The target is a histidine kinase from Alphaproteobacteria.

Target sequence: MSDKKELDVNAMPPSATELRQEVKKRESEEAKKQAKAKSVQEQKIADFAEDFLKNHVGEADILAVRRAVAAAVENGKFEAMVYTFSSDLCSDSGRAINSGDKSWPDTLQGKAKEFYDRYQKFGKPQGFRLKAMIISFPNGMPGDVGFFLNWGSDLGS

Starting minibinder sequence: SEEEKKEERKELIKFGNKILAKLAKYPEVSKELLEEVKKLFKEVVKKISEEKFQALKGFVKVMKKFAEQEVGPSLLLKKFLEVLKKLAKEAAQ

Backbone model:
């Protein structure tokens, strides 16, 4: 008389039940990652529209610049990234910034142009330098622009 | 020239309509909202100042990149409508 053996607990560590549980756990973890990524993306859409609707440099933007500069100073740096925007918002889609063309300020529009104008009026007389750089290249194409304030000496340290 | 500016506006309308067609493929996107946005977009592009037109062109280019990412198409469309309504009010003044 022979008994049916279950899929064998003693000969198969881990069990089929444990393998199914591990697969379900990984599915749940992937679902959580997808939900977080979706939330981040939706926040980017909302922020983008809000920046366009405001179309000006406000108190929150000035405070963010101050925080970025203060953090850079605390880390012993002489430069801070103070504003970012999509290169698509430039009149030439970021070509002048990307190529280092000195005419790049003429390609600025909207809020980015206001940032630059405020730098010219308030930052430059205080010895700050401003540069613009492409800071990402999704699919090899220019992505976001970063504005950097620099307060370092031309003498190095 | 006036003819180059008029043609540029027609080109933006075509470009934006392609984006709206991509958004129409998502089942969560309201057909009524999409039609409202399409109508208002055409009206706004024809009436706004050159400065506002250049700004809107940049907005639509960024919107295309969001539309390609397949996340938040209904939110993107609602935000586009908000932008168009603001521009329409400014053009009416």
């Amino acid at each position: 008389m022979s008994d049916k053996k279950e899929l064998d607990v003693n000969a198969m560590p881990p069990s089929a039940t444990e393998l199914r549980q591990e697969v379900k756990k990984r599915e749940s973890e992937e679902a959580k990652k997808q939900a977080k990524a979706k939330s981040v993306q939706e926040q980017k859409i909302a922020d983008f529209a809000e920046d366009f609707l405001k179309n000006h440099v406000g108190e929150a933007d000035i405070l963010a610049v101050r925080r970025a500069v203060a953090a850079a100073v605390e880390n012993g740096k002489f430069e801070a990234m103070v504003y970012t925007f999509s290169s698509d918002l430039c009149s030439d889609s970021g070509r002048a910034i990307n190529s280092g063309d000195k005419s790049w300020p003429d390609t600025l529009q909207g809020k980015a142009k206001e940032f630059y104008d405020r730098y010219q009026k308030f930052g430059k007389p205080q010895g700050f330098r401003l540069k613009a750089m492409i800071i990402s290249f999704p699919n090899g194409m220019p992505g976001d622009v970063g504005f950097f304030l620099n307060w370092g000496s031309d003498l190095g340290s | 020239s006036e003819e180059e500016k008029k043609e540029e506006r027609k080109e933006l309308i075509k470009f934006g309509n392609k984006i709206l067609a991509k958004l129409a493929k998502y089942p969560e996107v309201s057909k009524e909202l999409l039609e409202e946005v399409k109508k208002l977009f055409k009206e706004v592009v024809k009436k706004i100042s050159e400065e506002k037109f250049q700004a809107l062109k940049g907005f639509v280019k960024v919107m295309k990149k969001f539309a390609e990412q397949e996340v938040g198409p209904s939110l993107l469309l609602k935000k586009f409508l908000e932008v168009l309504k603001k521009l329409a009010k400014e053009a009416a003044q």

All structures and all changes in binding described here are computed predictions, not measurements.

## Candidate 1: V71Y

V71Y is predicted to be harmless but no improvement, so the starting design remains the running best. V71 lies in a binder loop, against the target's K38 and Q41. The larger tyrosine keeps both contacts and reaches target A37, while the binder's Q69 exchanges its hydrogen bond to target Q41 for simple packing. The gain and loss may offset each other.

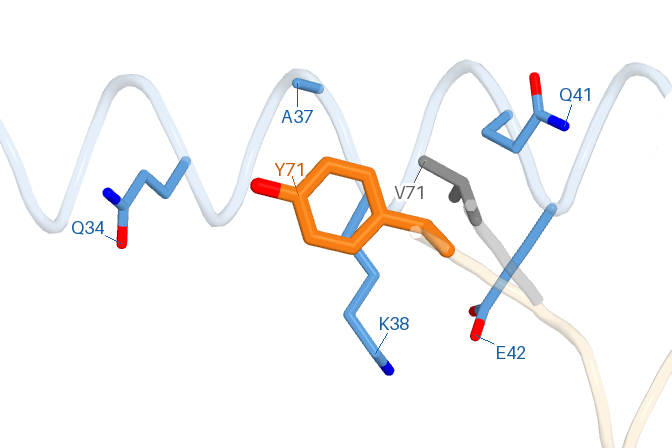
V71Y beside target A37, K38 and Q41, with the old side chain in gray, the new one in orange and target residues in blue. The close-ups each come from a single predicted structure, whose polar contacts are dashed; the description keeps to bonds found in a majority of the models.

## Candidate 2: F59M

With F59M, the design is expected to be a weaker binder, and the mutation is dropped. F59, in binder helix 3, rests against the target's F48 and F52. Methionine reaches the same pair, although binder F66 loses contact with target Q41. A flexible thioether probably fits these two aromatic rings less well than a rigid phenyl ring does.

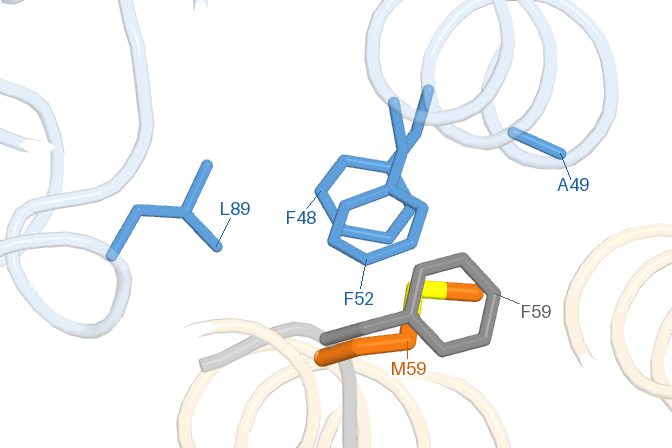
F59M near target F48, A49, F52 and L89.

## Candidate 3: L56A/G58S/K61R

L56A/G58S/K61R is a far poorer predicted binder and is discarded. In helix 3 of the running best, L56 grazes target F52, G58 lies at the margin of target D88 and L89, and K61 leans on target D88 while hydrogen bonding to S93. The variant cannot be placed reliably on the target, so its contacts are unknown and no single mutation can be blamed.

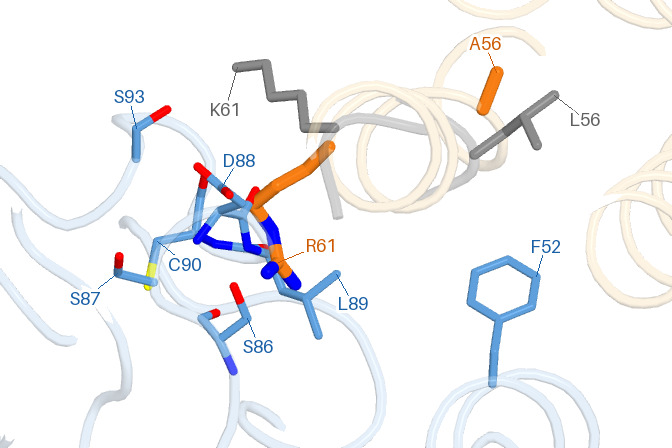
K61R and L56A laid onto the earlier design's pose, with target F52, D88, C90 and S93.

## Candidate 4: K65W

K65W is predicted to be harmful and is not kept. The lysine, in binder helix 3, forms a salt bridge with target D88, whereas tryptophan finds no stable partner. The binder shifts: its V62 now meets target Q109, but its K61 leaves target D88 and S93, and its Q69 loses the hydrogen bond to target Q41. The charge pair plausibly helps hold the helix in register.

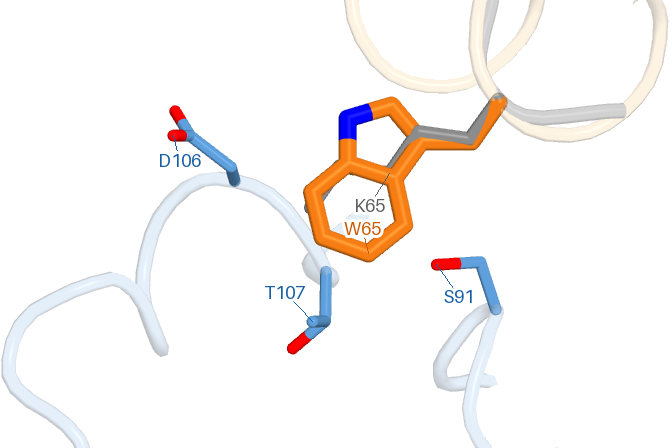
K65W with the old binder laid onto the new pose, alongside target S91, D106 and T107.

## Candidate 5: Q54A

Q54A is expected to bind about as well as the running best, which stays unchanged. Glutamine and alanine at this helix 3 position both make only glancing contact with target Q109. Since the amide can be removed at no apparent cost, it seems to contribute little.

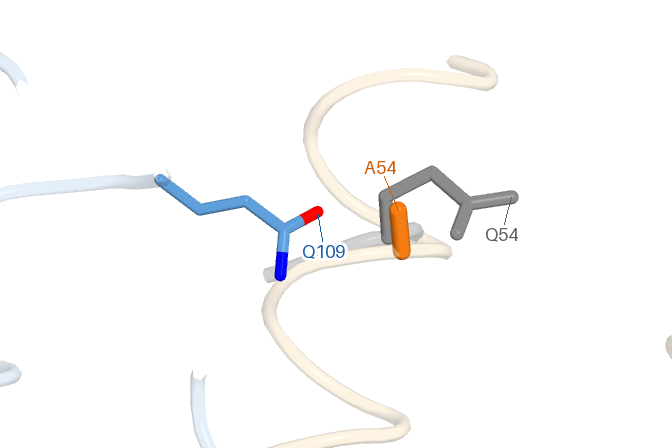
Q54A beside target Q109.

## Candidate 6: F59M/V62G/L75I

The combination F59M/V62G/L75I is predicted to be very harmful and is set aside. It yields no dependable bound structure. Originally, F59 meets target F48 and F52, V62 meets target F48 and L89, and L75, in helix 4, meets target E42 and I45. F59M is already unfavorable alone, and glycine may compound it by removing a hydrophobic side chain and loosening helix 3.

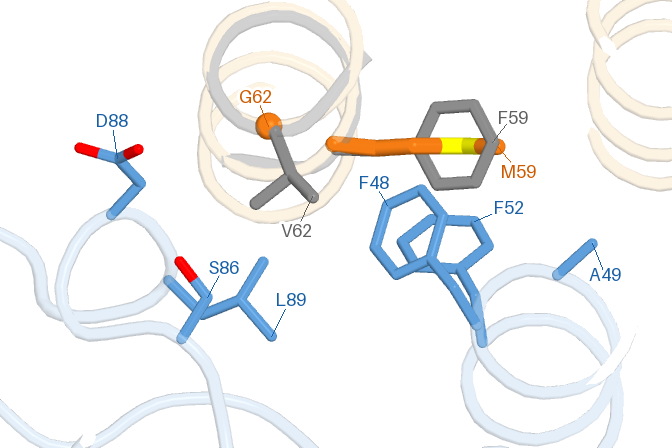
F59M and V62G laid onto the earlier design's pose, near target F48, F52 and L89.

## Candidate 7: A55L

A55L gives a better predicted binder and becomes the running best. Alanine at this helix 3 position contacts only F52 on the target. Leucine retains that contact and extends to target Q109 and G110. The likely benefit is that a longer hydrophobic side chain, well suited to a helix, covers surface that a methyl group cannot reach.

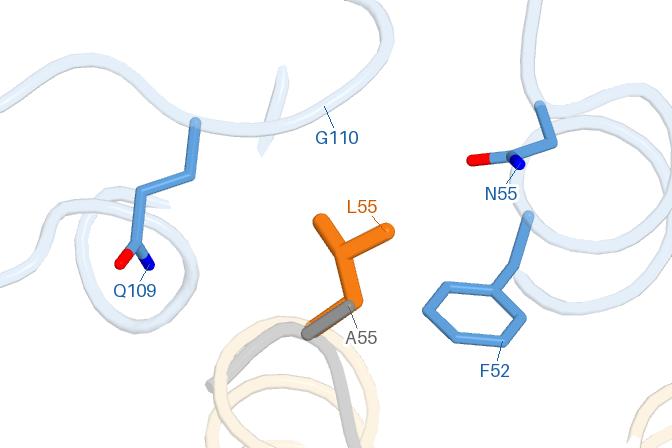
A55L with target F52, N55, Q109 and G110.

## Candidate 8: F59Y/K61N/Q69R

Adding F59Y/K61N/Q69R makes a poorer predicted binder than A55L alone, and these mutations are dropped. Y59 keeps target F48 and F52 and adds A49, while binder L87 also reaches target F52. However, the shorter N61 loses lysine's contact with target D88. In the loop, R69 preserves the hydrogen bond to target Q41 but brings positive charge close to target K44. Repulsion and the lost contact may outweigh the added packing.

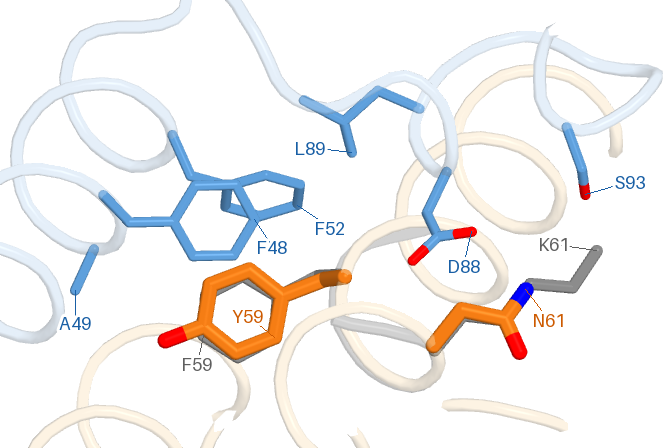
F59Y and K61N near target F48, A49, F52 and D88.

## Candidate 9: F59V/K65Y/L75I

F59V/K65Y/L75I is expected to be a much weaker binder and is rejected. Its position on the target is uncertain, so only the old contacts offer clues. Valine removes the ring facing target F48 and F52, tyrosine removes the charge that pairs with target D88, and isoleucine alters the branching beside target E42 and I45. Their separate effects are unresolved.

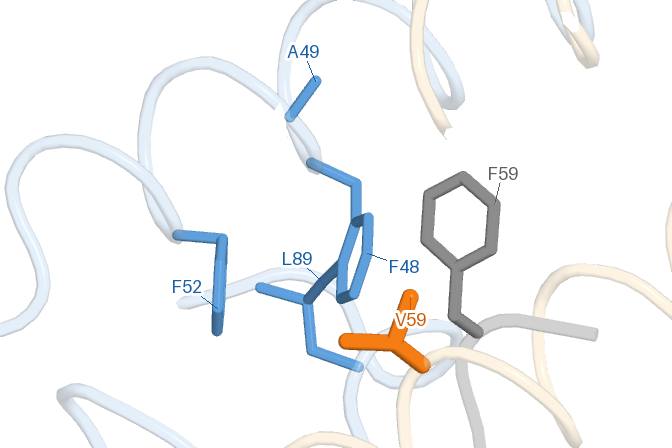
F59V with target F48, A49, F52 and L89.

## Candidate 10: L55F/L56F/K86M

Together, L55F/L56F/K86M are predicted to be neutral, leaving the running best as it is. F55 keeps leucine's contacts and adds target L89, while F56, like L56, only brushes target F52. In helix 4, M86 lies against target F52 and L53 but cannot supply lysine's hydrogen bond to the L53 backbone. Extra hydrophobic contact may merely compensate for that bond.

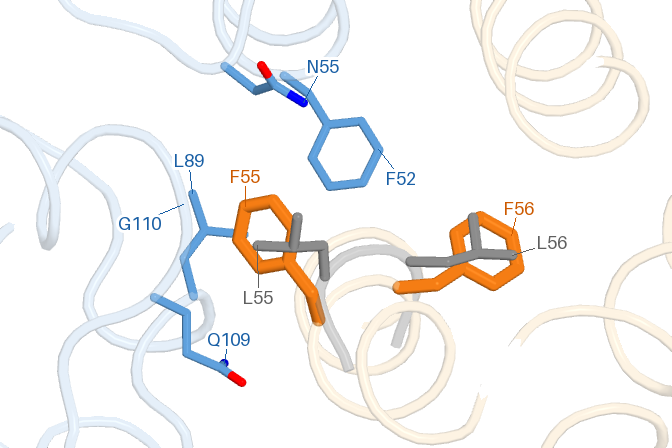
L55F and L56F beside target F52, L89, Q109 and G110.

## Candidate 11: L55I/F66M/K86R

L55I/F66M/K86R produces a far poorer predicted binder and is not carried forward. In helix 3, I55 loses target Q109, and M66 loses target K44 while retaining I45 and F48. R86 reproduces lysine's contacts with target L53, but binder Q69 no longer hydrogen bonds to target Q41. The helix 3 mutations are plausible causes, since one introduces β-branching and the other removes a broad ring, though neither is tested alone.

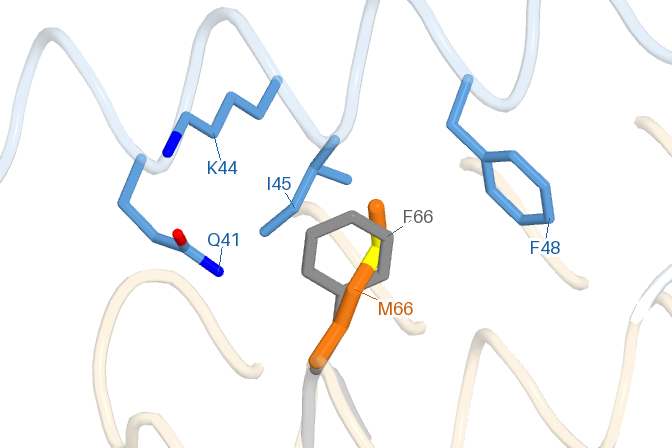
F66M among target Q41, K44, I45 and F48.

## Candidate 12: Q54R/K61R/V71Y

Q54R/K61R/V71Y is predicted to be helpful, and all three mutations join A55L in the running best. R54 stays at the fringe of target Q109. R61 keeps lysine's packing against target D88 and adds hydrogen bonds to the backbone of D88 and C90, as suits a guanidinium group with several donors. Y71 again reaches target A37, with binder Q69 again giving up its hydrogen bond. Because V71Y alone was neutral, R61 is an attractive explanation, but its effect is not isolated.

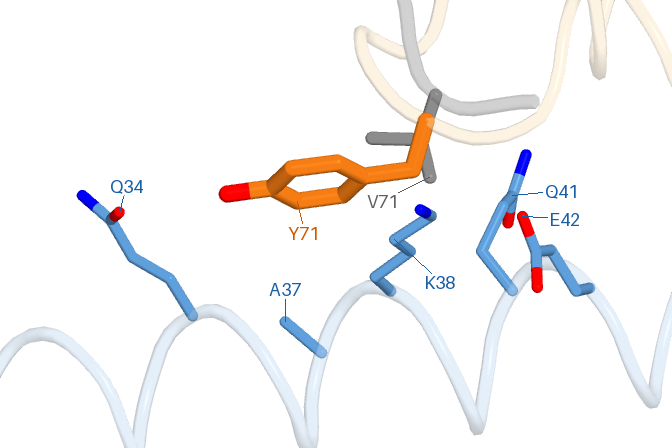
V71Y alongside target Q34, A37, K38 and Q41.

## Candidate 13: K65L/Y71V/K79I

With K65L/Y71V/K79I, the design is expected to be a far weaker binder, so the running best stands. No trustworthy arrangement of the complex emerges. Leucine cannot replace the salt bridge from K65 to target D88, valine removes the ring that reached target A37, and isoleucine shortens the helix 4 side chain lying across target A46 and A49. Losing the charge at binder position 65 is a reasonable suspect, given K65W.

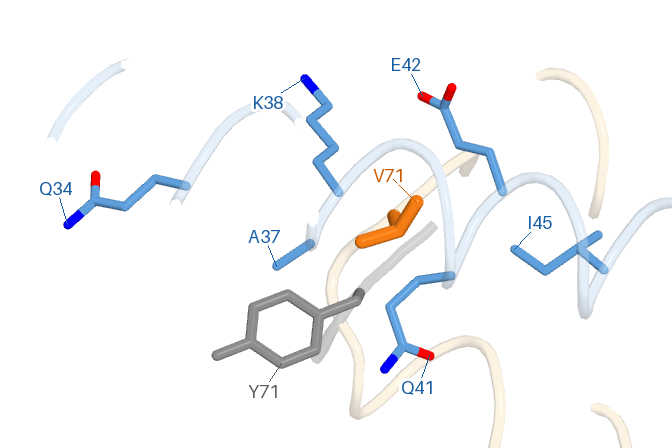
Y71V near target A37, K38, Q41 and I45.

## Candidate 14: G58S/K65E/F66W

G58S/K65E/F66W is predicted to be strongly harmful and is discarded. S58 gains a hydrogen bond to target Q109, and W66 covers the same target residues as phenylalanine. E65, however, loses the salt bridge to target D88, binder R61 also parts from D88, and binder V62 leaves target L89. Repulsion between the new glutamate and the target's aspartate could explain this local separation, although added bulk at binder positions 58 and 66 may contribute.

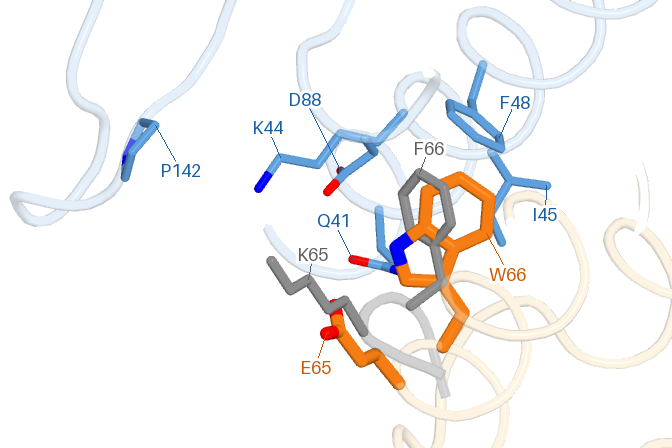
F66W and K65E with target K44, I45, F48, D88 and P142.

## Candidate 15: I19V/L23I/A24G

I19V/L23I/A24G is expected to be a stronger binder and becomes the running best. All three positions lie in binder helix 1 and have no persistent contact with the target before or after mutation. Elsewhere, binder M63 gains contact with target F48 and binder K65 hydrogen bonds to the backbone of target P142, while binder L55 and K79 lose target F52 and A46, respectively. The helices may settle differently against one another, but the contacts do not clearly explain the improvement.

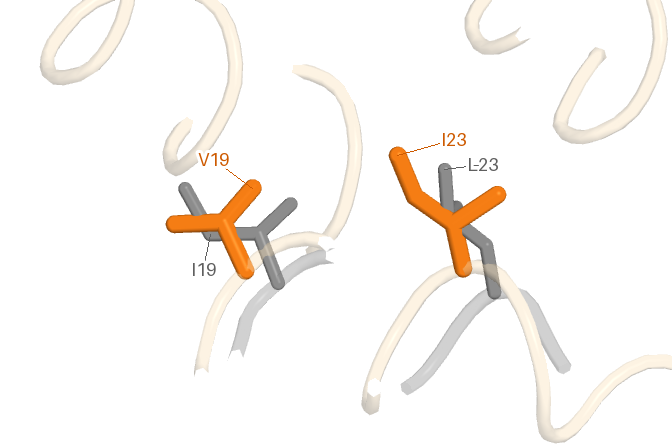
I19V and L23I, with no target residue close enough to be drawn.

## Candidate 16: L55A/R61K/Y71E

L55A/R61K/Y71E is a much poorer predicted binder and is not adopted. A55 touches target F52 instead of Q109, K61 lacks arginine's hydrogen bonds to the backbone of target D88 and C90, and E71 loses target A37 without forming a salt bridge to K38. The recently gained contacts of binder M63 and K65 also disappear. The decline plausibly reflects undoing several earlier gains at once.

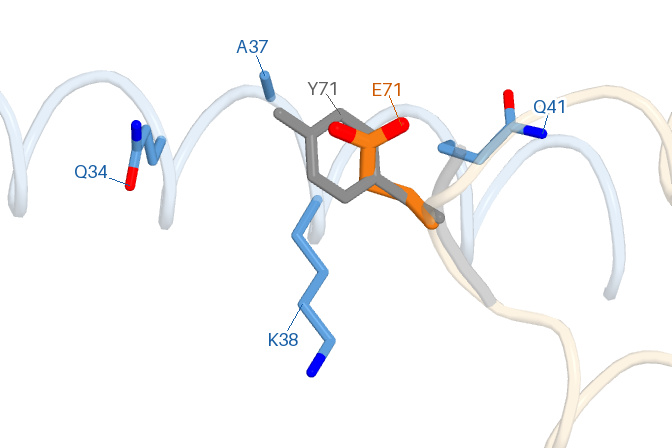
Y71E beside target Q34, A37, K38 and Q41.

## Candidate 17: G72A/L75Y/L76M

The mutations G72A/L75Y/L76M are predicted to be very harmful and are dropped. In the loop, A72 presses against target Q41 and E42, where glycine made little contact. In helix 4, Y75 adds target A46 to E42 and I45, and M76 keeps target I45. Helix 3 has mixed changes: R54 and L55 gain contacts, but V62 loses target L89, M63 loses target F48, and K65 loses its bond to target P142. Added bulk may tilt the binder away from these interactions.

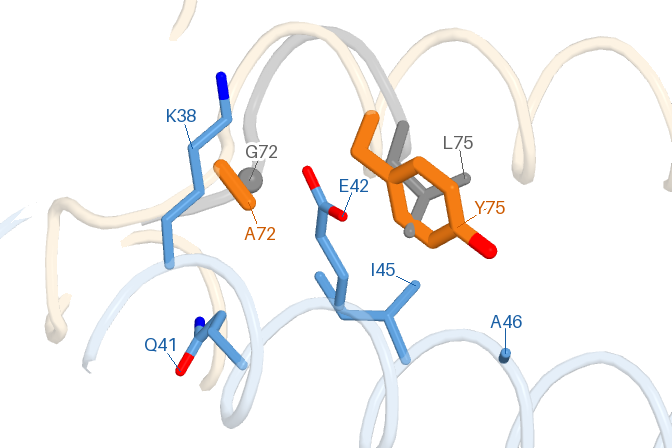
L75Y and G72A near target Q41, E42, I45 and A46.

## The resulting design

The overall best is candidate 15, which carries I19V/L23I/A24G/Q54R/A55L/K61R/V71Y. It is expected to be a far stronger binder than the starting design, and its interface is modelled with confidence.

Final sequence: SEEEKKEERKELIKFGNKVLAKIGKYPEVSKELLEEVKKLFKEVVKKISEEKFRLLKGFVRVMKKFAEQEYGPSLLLKKFLEVLKKLAKEAAQ

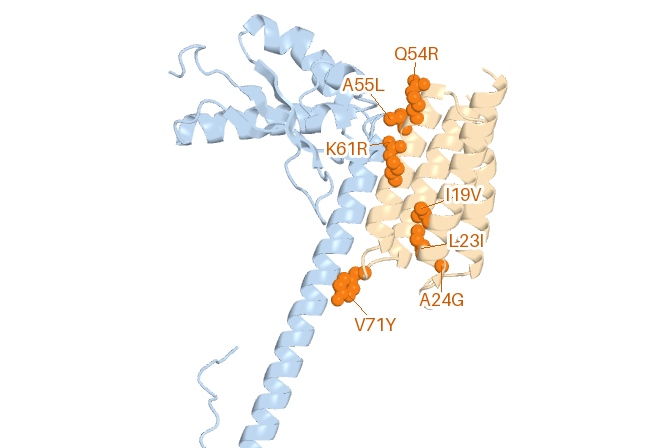
The whole final complex, with the target in pale blue, the binder in pale orange and side chains that differ from the start as orange spheres.

The predictions favor a hydrophobic face matched to the target's I45, F48, F52, L53 and L89. The binder supplies it through F59, V62, M63 and F66 in helix 3 and L75, L76 and V83 in helix 4. Single mutations support phenylalanine over methionine at binder position 59 and leucine over alanine at 55. The case for keeping V62, F66, L75 and L76 rests on combined mutations.

Around this face, the predictions favor positively charged hydrogen bond donors: binder K65 pairs with target D88, and binder R61 engages target S93 and the backbone of D88 and C90. Binder positions 54, 56 and 86 appear more tolerant, position 71 accepts valine or tyrosine, and helix 1 can matter without touching the target.

The changes to avoid are replacing the binder's F59 or removing the positive charge at its position 65, since every candidate that does either is a poorer predicted binder. With less certainty, the predictions also disfavor glycine at binder position 62, positive charge near target K44, and added bulk at binder positions 72 and 75, even when it creates new contacts.